Substitutions in a nanobody designed against a Blautia DUF3848 domain-containing protein

Target, DUF3848 domain-containing protein from Blautia: MGVKQDYLMRMINDIVRGLALVLTGKKEVRYELPQEQERTEEENLYARILEMADRGEINEAENILLGDFPENTPDYGIMVADFYQHLDEFDDDFLEEHDYSREEILEGLESLAEEYGLTES

Starting nanobody, numbered sequentially along the chain: EVQLVESGGGLVQPGGSLTLSCAASGSNFSDLDMAWYRQAPGKKRELVAGITPLGLAVYMDSVKGRFTISRDNAKNSVYLQMNSLRAEDTAVYYCAADDPDEKEFDYWGQGTLVTVSS

Co-folded model of the target and the binder:
């Protein structure tokens, strides 16, 4: 009963740890937003994306981050990793209610890992 | 606490191959991120390759396609297969371990010297 969910949680954690190593060289891969008055336009957009996700507009937030975000955004990979970790903090009921799933979190992180060259060994 | 011991370094000609091994002692090996770093004289220590508990690997660009990191959790060991060696691969190679649940310590081995000489 818990085997598939245990595996899914382990894979998400494993990818996050690999991304931390490749993107930051540290144990964590989180994006810390400055105080509102010190944010760039990209950081304001990211803050809005997180607010959208918190309201349950998860697919819409994801589409903006992945499809409509400005080119050459500094630390974009870290933002994307942070976004999926933010989604992973929601419980399964909230994700399901808003047409999302923990499997989609894993898929997003797998795509990011592939982009940054993490490979199965 | 984790203790790491490297082996397999030596002198090799350009184009040659070596396999480095790192034996770990400790109760939580299967939960650790493992990595190989190297340090050439006068340079900073740099990541060569890393591998997560579930086997997801990362490589620095200059070694992609030539080096392969792997782990054997049953033997508490991590390996670095180095093929197509070049003079610039000459360095002391260090095995490292990082427990994400502990913030205070990275674990490091003593290093093993690899010399690639034409």
């Amino acid at each position: 009963m818990g085997v598939k969910q245990d595996y899914l949680m382990r894979m998400i954690n494993d990818i996050v740890r690999g991304l931390a190593l490749v993107l930051t060289g540290k144990k964590e891969v989180r994006y810390e937003l400055p105080q509102e008055q010190e944010r760039t336009e990209e950081e304001n957009l990211y803050a809005r994306i997180l607010e959208m996700a918190d309201r349950g507009e998860i697919n819409e937030a994801e589409n903006i981050l992945l499809g409509d975000f400005p080119e050459n955004t500094p630390d974009y990979g870290i933002m994307v990793a942070d976004f999926y970790q933010h989604l992973d903090e929601f419980d399964d009921d909230f994700l399901e209610e808003h047409d999302y799933s923990r499997e989609e979190i894993l898929e997003g992180l797998e795509s990011l890992a592939e982009e940054y060259g993490l490979t199965e060994s | 606490e984790v203790q790491l011991v490297e082996s397999g370094g030596g002198l090799v000609q350009p184009g040659g191959s070596l396999t480095l091994s790192c034996a770990a002692s400790g109760s939580n090996f299967s939960d650790l991120d493992m990595a190989w770093y190297r340090q050439a004289p006068g340079k900073k220590r740099e990541l060569v390759a890393g591998i997560t508990p579930l086997g997801l690997a990362v490589y620095m660009d200059s070694v992609k396609g030539r080096f392969t990191i792997s782990r054997d959790n049953a033997k508490n060991s991590v390996y670095l297969q180095m093929n197509s060696l070049r003079a610039e691969d000459t360095a002391v190679y260090y095995c490292a371990a990082d427990d994400p649940d502990e913030k205070e310590f990275d674990y490091w081995g003593q290093g093993t010297l690899v010399t690639v000489s034409s």

All structures and outcomes described are computed predictions, not measurements, and real binding may differ.

1. The first candidate combines V58→L in CDR2 with D99→P in CDR3, and the predicted result is a large setback. In the starting binder, V58 rests against a hydrophobic patch formed by target L21, V22 and L118, and the backbone of D99 hydrogen-bonds to target K27. The candidate cannot be placed reliably on the target, and this pair alone does not show which substitution is responsible. The starting sequence remains the working design.

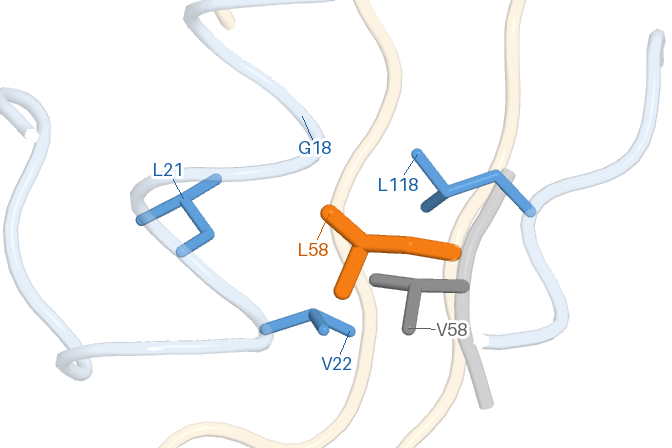
Binder V58→L near target G18, L21, V22 and L118, with the old side chain in gray, the new one in orange and target residues in blue. Each close-up shows one of several predicted models, with close polar atoms joined by dashes; the text follows the consensus of the predictions, so the two can differ.

2. If T52→S and K103→G are made together, affinity for the target will probably decrease. Binder T52 both hydrogen-bonds to and lies against target D14, whereas binder K103 only grazes target K27. Serine keeps the hydroxyl but lacks the methyl group that may hold it in position, and glycine may loosen CDR3. No dependable pose is available to distinguish these possibilities, and neither substitution is kept.

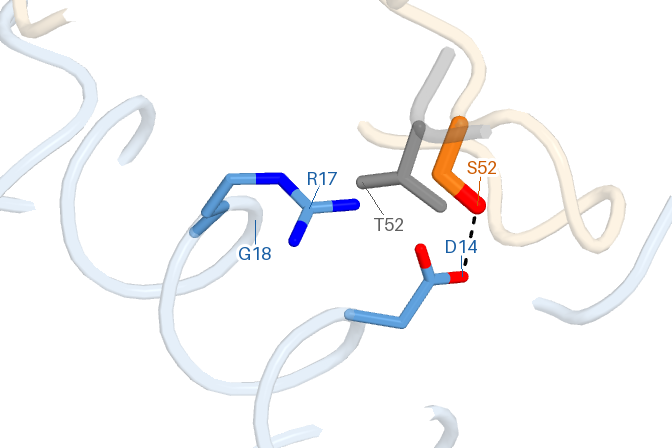
Binder T52→S near target D14, R17 and G18.

3. With A57→T, the binder is predicted to hold the target about as firmly. Binder position 57 retains its main-chain hydrogen bond with target T119, and the new hydroxyl adds bonds to that residue. A bond to target S121 is gained at binder G55 and lost at I69. The added polar contacts may only repay the cost of displacing water, and alanine stays.

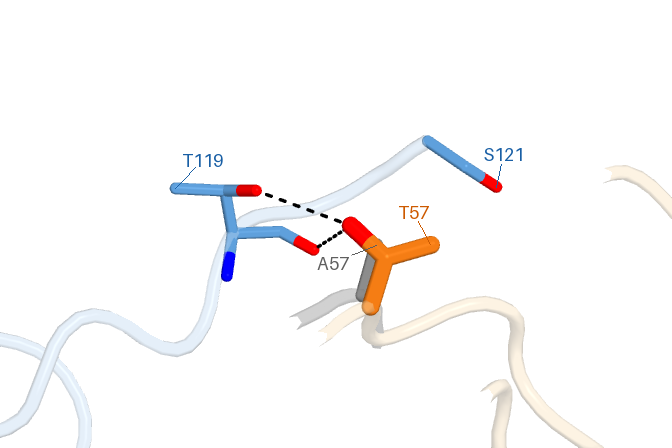
Binder A57→T beside target T119 and S121.

4. Predicted binding, given L56→M, drops. Binder L56 sits between I15 on a target helix and L118, T119 and E120 in the target's C-terminal loop. The methionine variant has no trustworthy pose, but its flexible, unbranched side chain may fill this space less well. Leucine is retained.

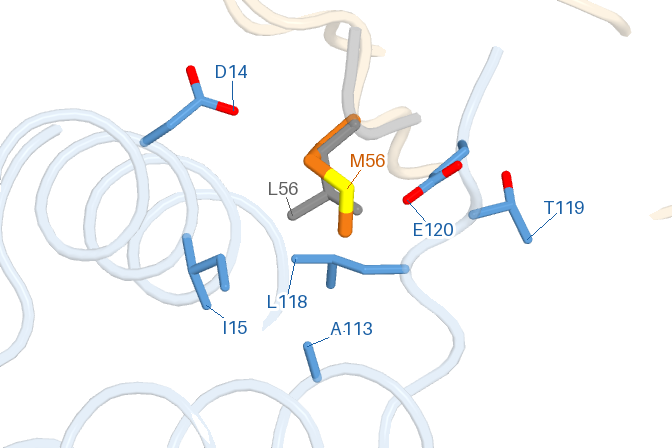
Binder L56→M among target I15, L118, T119 and E120.

5. For D99→P alone, the prediction is a neutral change. Proline gives up the backbone hydrogen bond to target K27 and only skims that residue and R17. Binder D31 also loses its bond to target R17, but in possible compensation binder K103 gains a salt bridge to target E28 and binder F105 meets target L21. The substitution is not adopted. Its neutrality points to V58→L as the likely liability in candidate 1, perhaps because leucine crowds the hydrophobic patch.

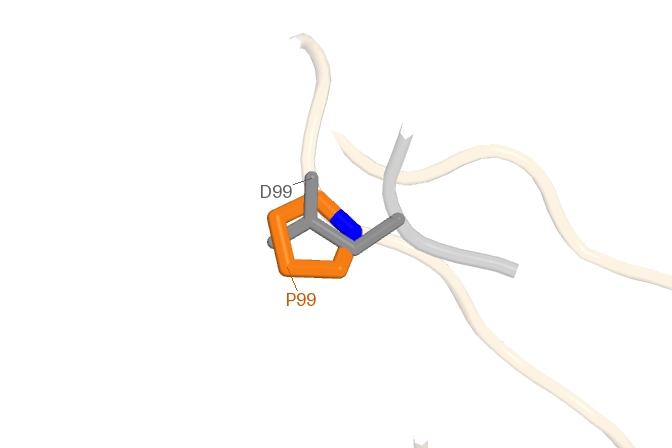
Binder D99→P, with no target residue near enough to be drawn.

6. In the event of L56→N, affinity is expected to decrease. Asparagine is close to leucine in size but would bring a polar amide next to target I15 and L118, and the bound arrangement is again uncertain. Together with candidate 4, this suggests that the site favors both the shape and the hydrophobicity of leucine, which stays.

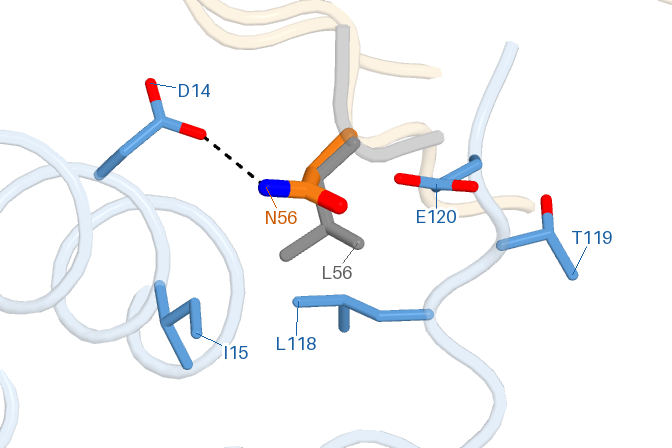
Binder L56→N among target I15, L118, T119 and E120.

7. With P100→V in CDR3, the modelled binder holds the target more firmly. Both side chains lie against target R17, so the contact changes are elsewhere. Binder D33 gains a salt bridge to target K27, and framework Y37 bonds to the backbone of target G25. Meanwhile, binder D31 and P53 ease away from target R17, and binder V58 from target V22. Removing the proline constraint may let the nanobody settle more favorably. This candidate becomes the working design.

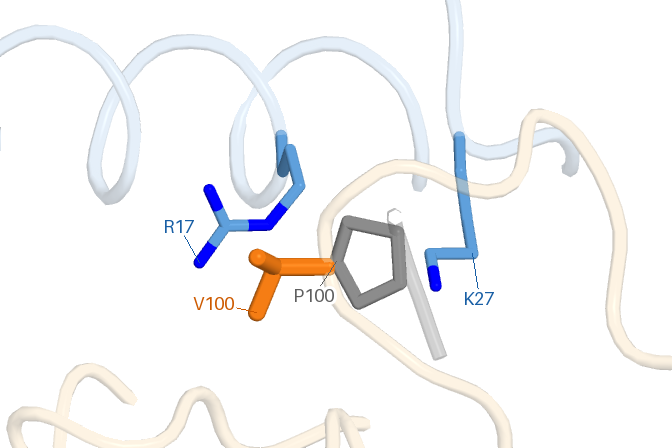
Binder P100→V near target R17 and K27, with the preceding binder superposed on the candidate's pose.

8. Given A57→L, computed binding rises. The main-chain bond with target T119 persists, and the longer side chain now lies along target T119, E120 and S121. Binder G55 adds a bond to target S121 and binder V58 regains target V22, although binder K64 loses a bond to the backbone of target Y116. Comparison with threonine suggests that covering this loop is worth more than adding side-chain hydrogen bonds to it. L57 is carried forward.

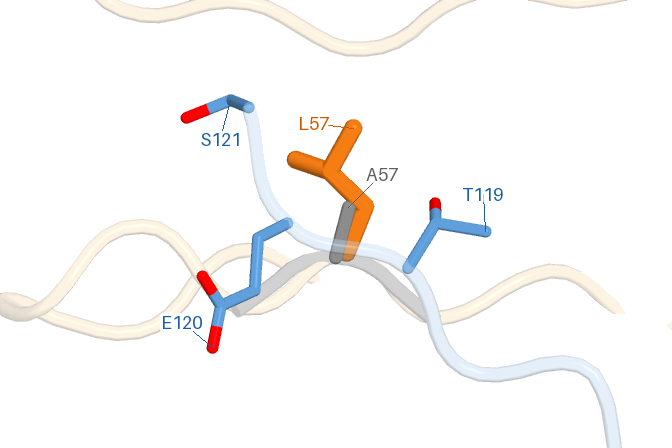
Binder A57→L beside target T119, E120 and S121.

9. For D98→L in CDR3, the prediction is a large setback. Leucine lies against target K27, which the aspartate scarcely reaches in the working design. However, binder D33 loses its salt bridge to that lysine, and binder Y37 its bond to target G25. These losses may outweigh the new packing and an added backbone bond from binder L54 to target D14. The working design is unchanged.

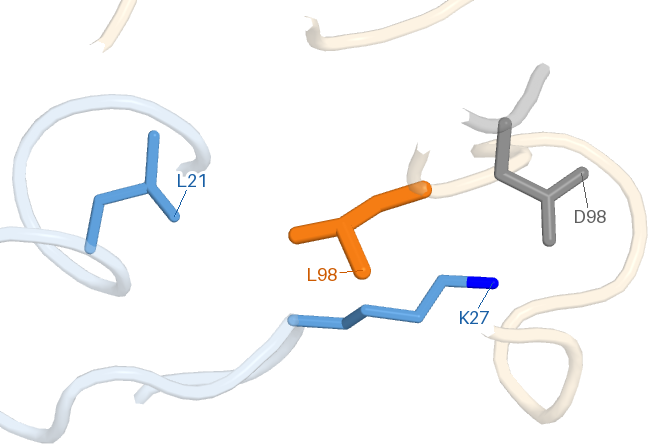
Binder D98→L near target L21 and K27.

10. When P53→T accompanies D98→L, affinity will probably increase. Binder P53 only brushes target D14 and R17, whereas threonine hydrogen-bonds to both. Binder L98 again contacts target K27 while binder D33 loses it, so that lost salt bridge cannot alone explain candidate 9. This time the bond from binder Y37 survives. The two candidates differ only at position 53, so P53→T accounts for the reversal when L98 is present. Both substitutions enter the working design.

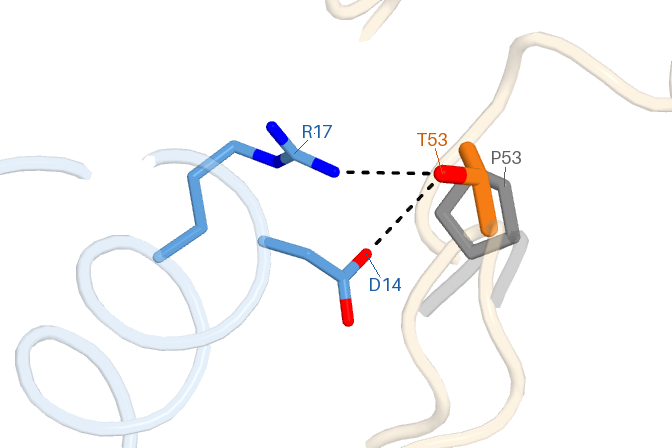
Binder P53→T near target D14 and R17.

11. With D33→R in CDR1, the binder is predicted to hold the target far less firmly. Binder D33 forms a salt bridge with target R17, despite lying near the like-charged target D14. Arginine would remove that pairing and put a bulky positive group beside target R17. Repulsion is a plausible cause, although no reliable pose shows it, and D33 stays.

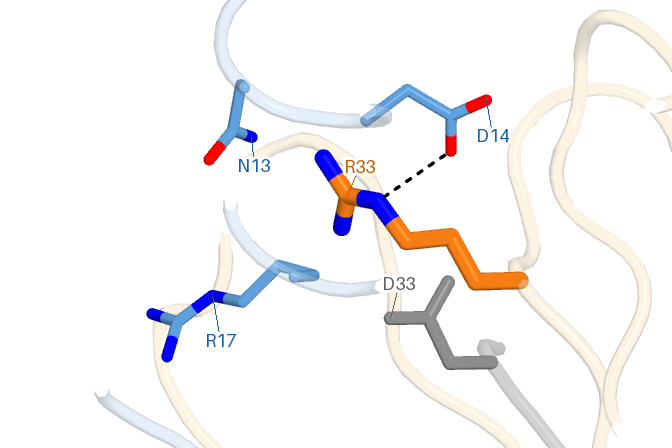
Binder D33→R near target N13, D14 and R17.

12. Modelled binding, given D33→I and L57→R, drops. Binder I33 still touches target R17 but cannot pair with its charge, and binder T53 loses its bond to the same arginine. Binder R57 keeps the main-chain bond with target T119 but loses contact with E120, while binder L56 shifts from target I15 toward E120. A new salt bridge from binder D31 to target R10 apparently does not compensate. The two effects cannot be separated, and the pair is set aside.

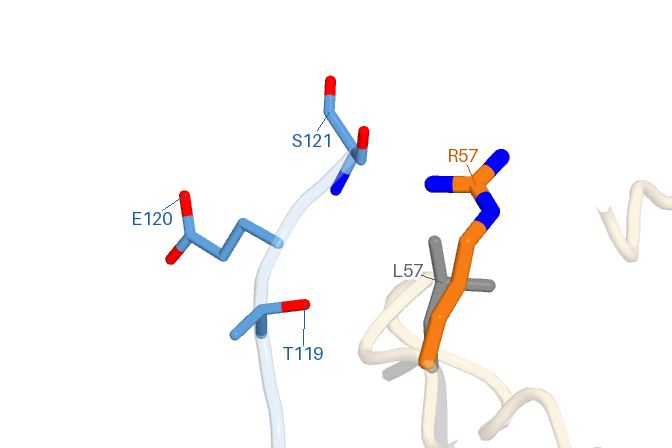
Binder L57→R beside target T119, E120 and S121.

13. For D33→I with L54→G, the expected result is a setback. Target R17 again loses its salt bridge and its bond from binder T53, and now touches binder L98 instead of V100. Glycine preserves the backbone bond to target D14 but removes the side chain that covers target R10, M11 and D14. Either substitution could contribute, although the recurrence of D33→I is consistent with a role for the salt bridge. Neither is kept.

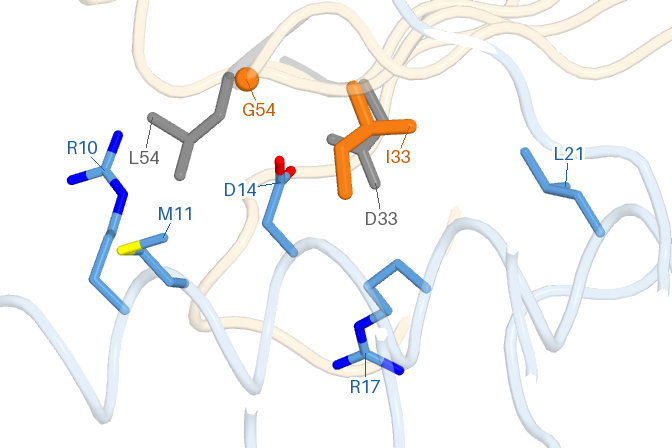
Binder D33→I and L54→G near target R10, M11, D14, R17 and L21.

14. In the event of G55→I, affinity is expected to decrease sharply. Binder G55 hydrogen-bonds through its backbone to target S121. Isoleucine merely rests against that serine, and binder L57 loses contact with target E120. Glycine probably permits a CDR2 turn geometry that a β-branched residue adopts poorly, and it is retained.

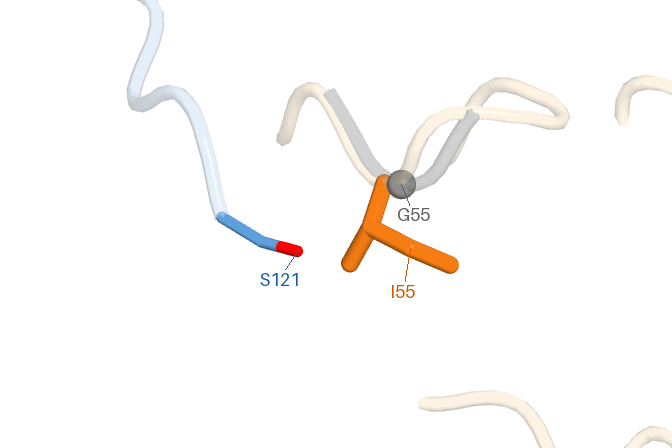
Binder G55→I beside target S121.

15. With T53→V and F105→V, the binder is predicted to hold the target more firmly. Binder V53 trades the threonine's hydrogen bonds to target D14 and R17 for a backbone bond to D14, so the hydroxyl appears dispensable here. Binder F105 hardly reaches target K27, whereas V105 bonds to it through the backbone, as binder D99 and E102 now also do. Binder K103 additionally meets target E28. CDR3 may close more snugly around the lysine, but neither substitution can be credited alone. Both are carried forward.

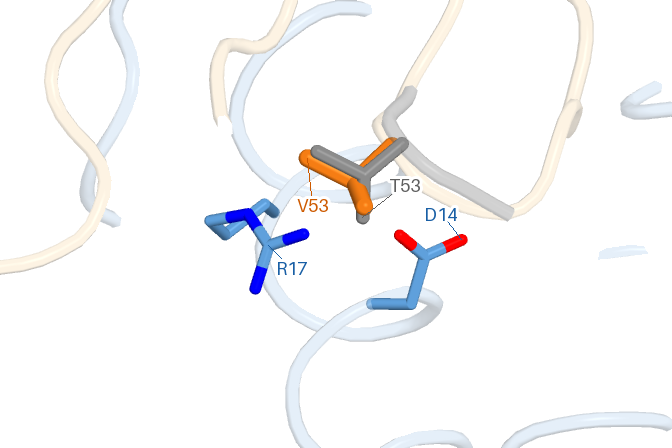
Binder T53→V near target D14 and R17.

16. Given V100→L, predicted binding stays about level. Leucine lies against target R17 just as valine does. Binder D101 takes over from E102 and K103 in bonding to target K27, binder L98 gains target L21, and binder K103 loses target E28. These exchanges appear to cancel, and V100 stays.

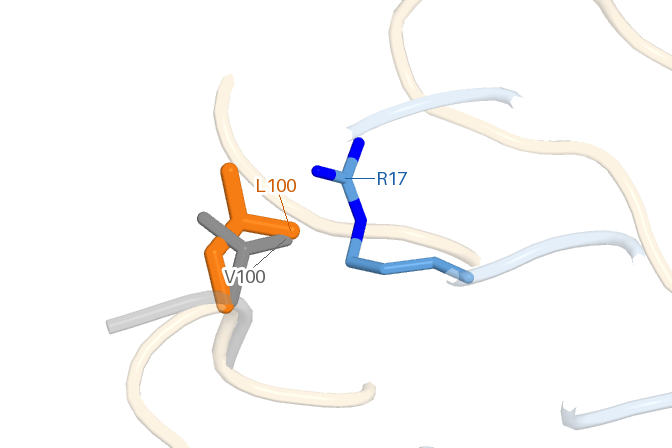
Binder V100→L beside target R17.

Candidate 15 is the best design overall and is predicted to bind far better than the start, from which it differs by P53→V, A57→L, D98→L, P100→V and F105→V.

Final nanobody: EVQLVESGGGLVQPGGSLTLSCAASGSNFSDLDMAWYRQAPGKKRELVAGITVLGLLVYMDSVKGRFTISRDNAKNSVYLQMNSLRAEDTAVYYCAALDVDEKEVDYWGQGTLVTVSS

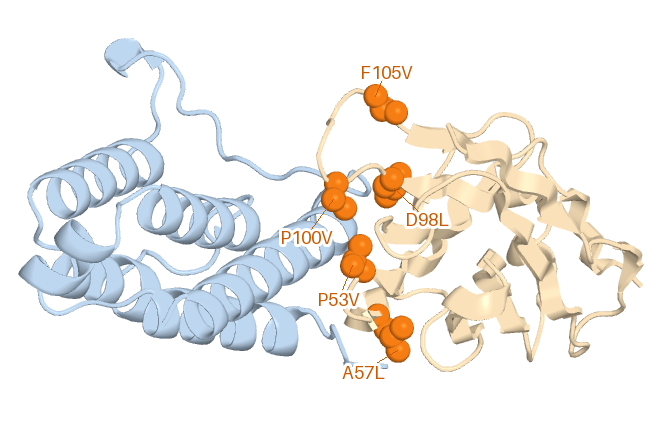
The final complex, with the target in pale blue, the binder in pale orange and side chains that differ from the start as orange spheres.

Against this target, the predictions favor a largely hydrophobic CDR2 anchored by backbone hydrogen bonds. Binder L54 covers target R10 and M11, binder L56 fits between target I15 and L118, and binder V58 meets target L21 and V22. Binder G55 and L57 pair with the main chain of the target's C-terminal loop. Among the target's charged residues, D14 is served by binder T52, and R17 by an acidic residue at binder position 33 with valine or leucine at 100. Target K27 is held by the CDR3 backbone, including V105, and by a salt bridge from binder D106. Binder L98 is favored only in designs with threonine or valine in place of proline at 53. The predictions argue against a bulky residue at binder position 55, methionine or asparagine at 56, and a positive charge at 33. Less certainly, they also disfavor removing the charge at 33 or enlarging V58.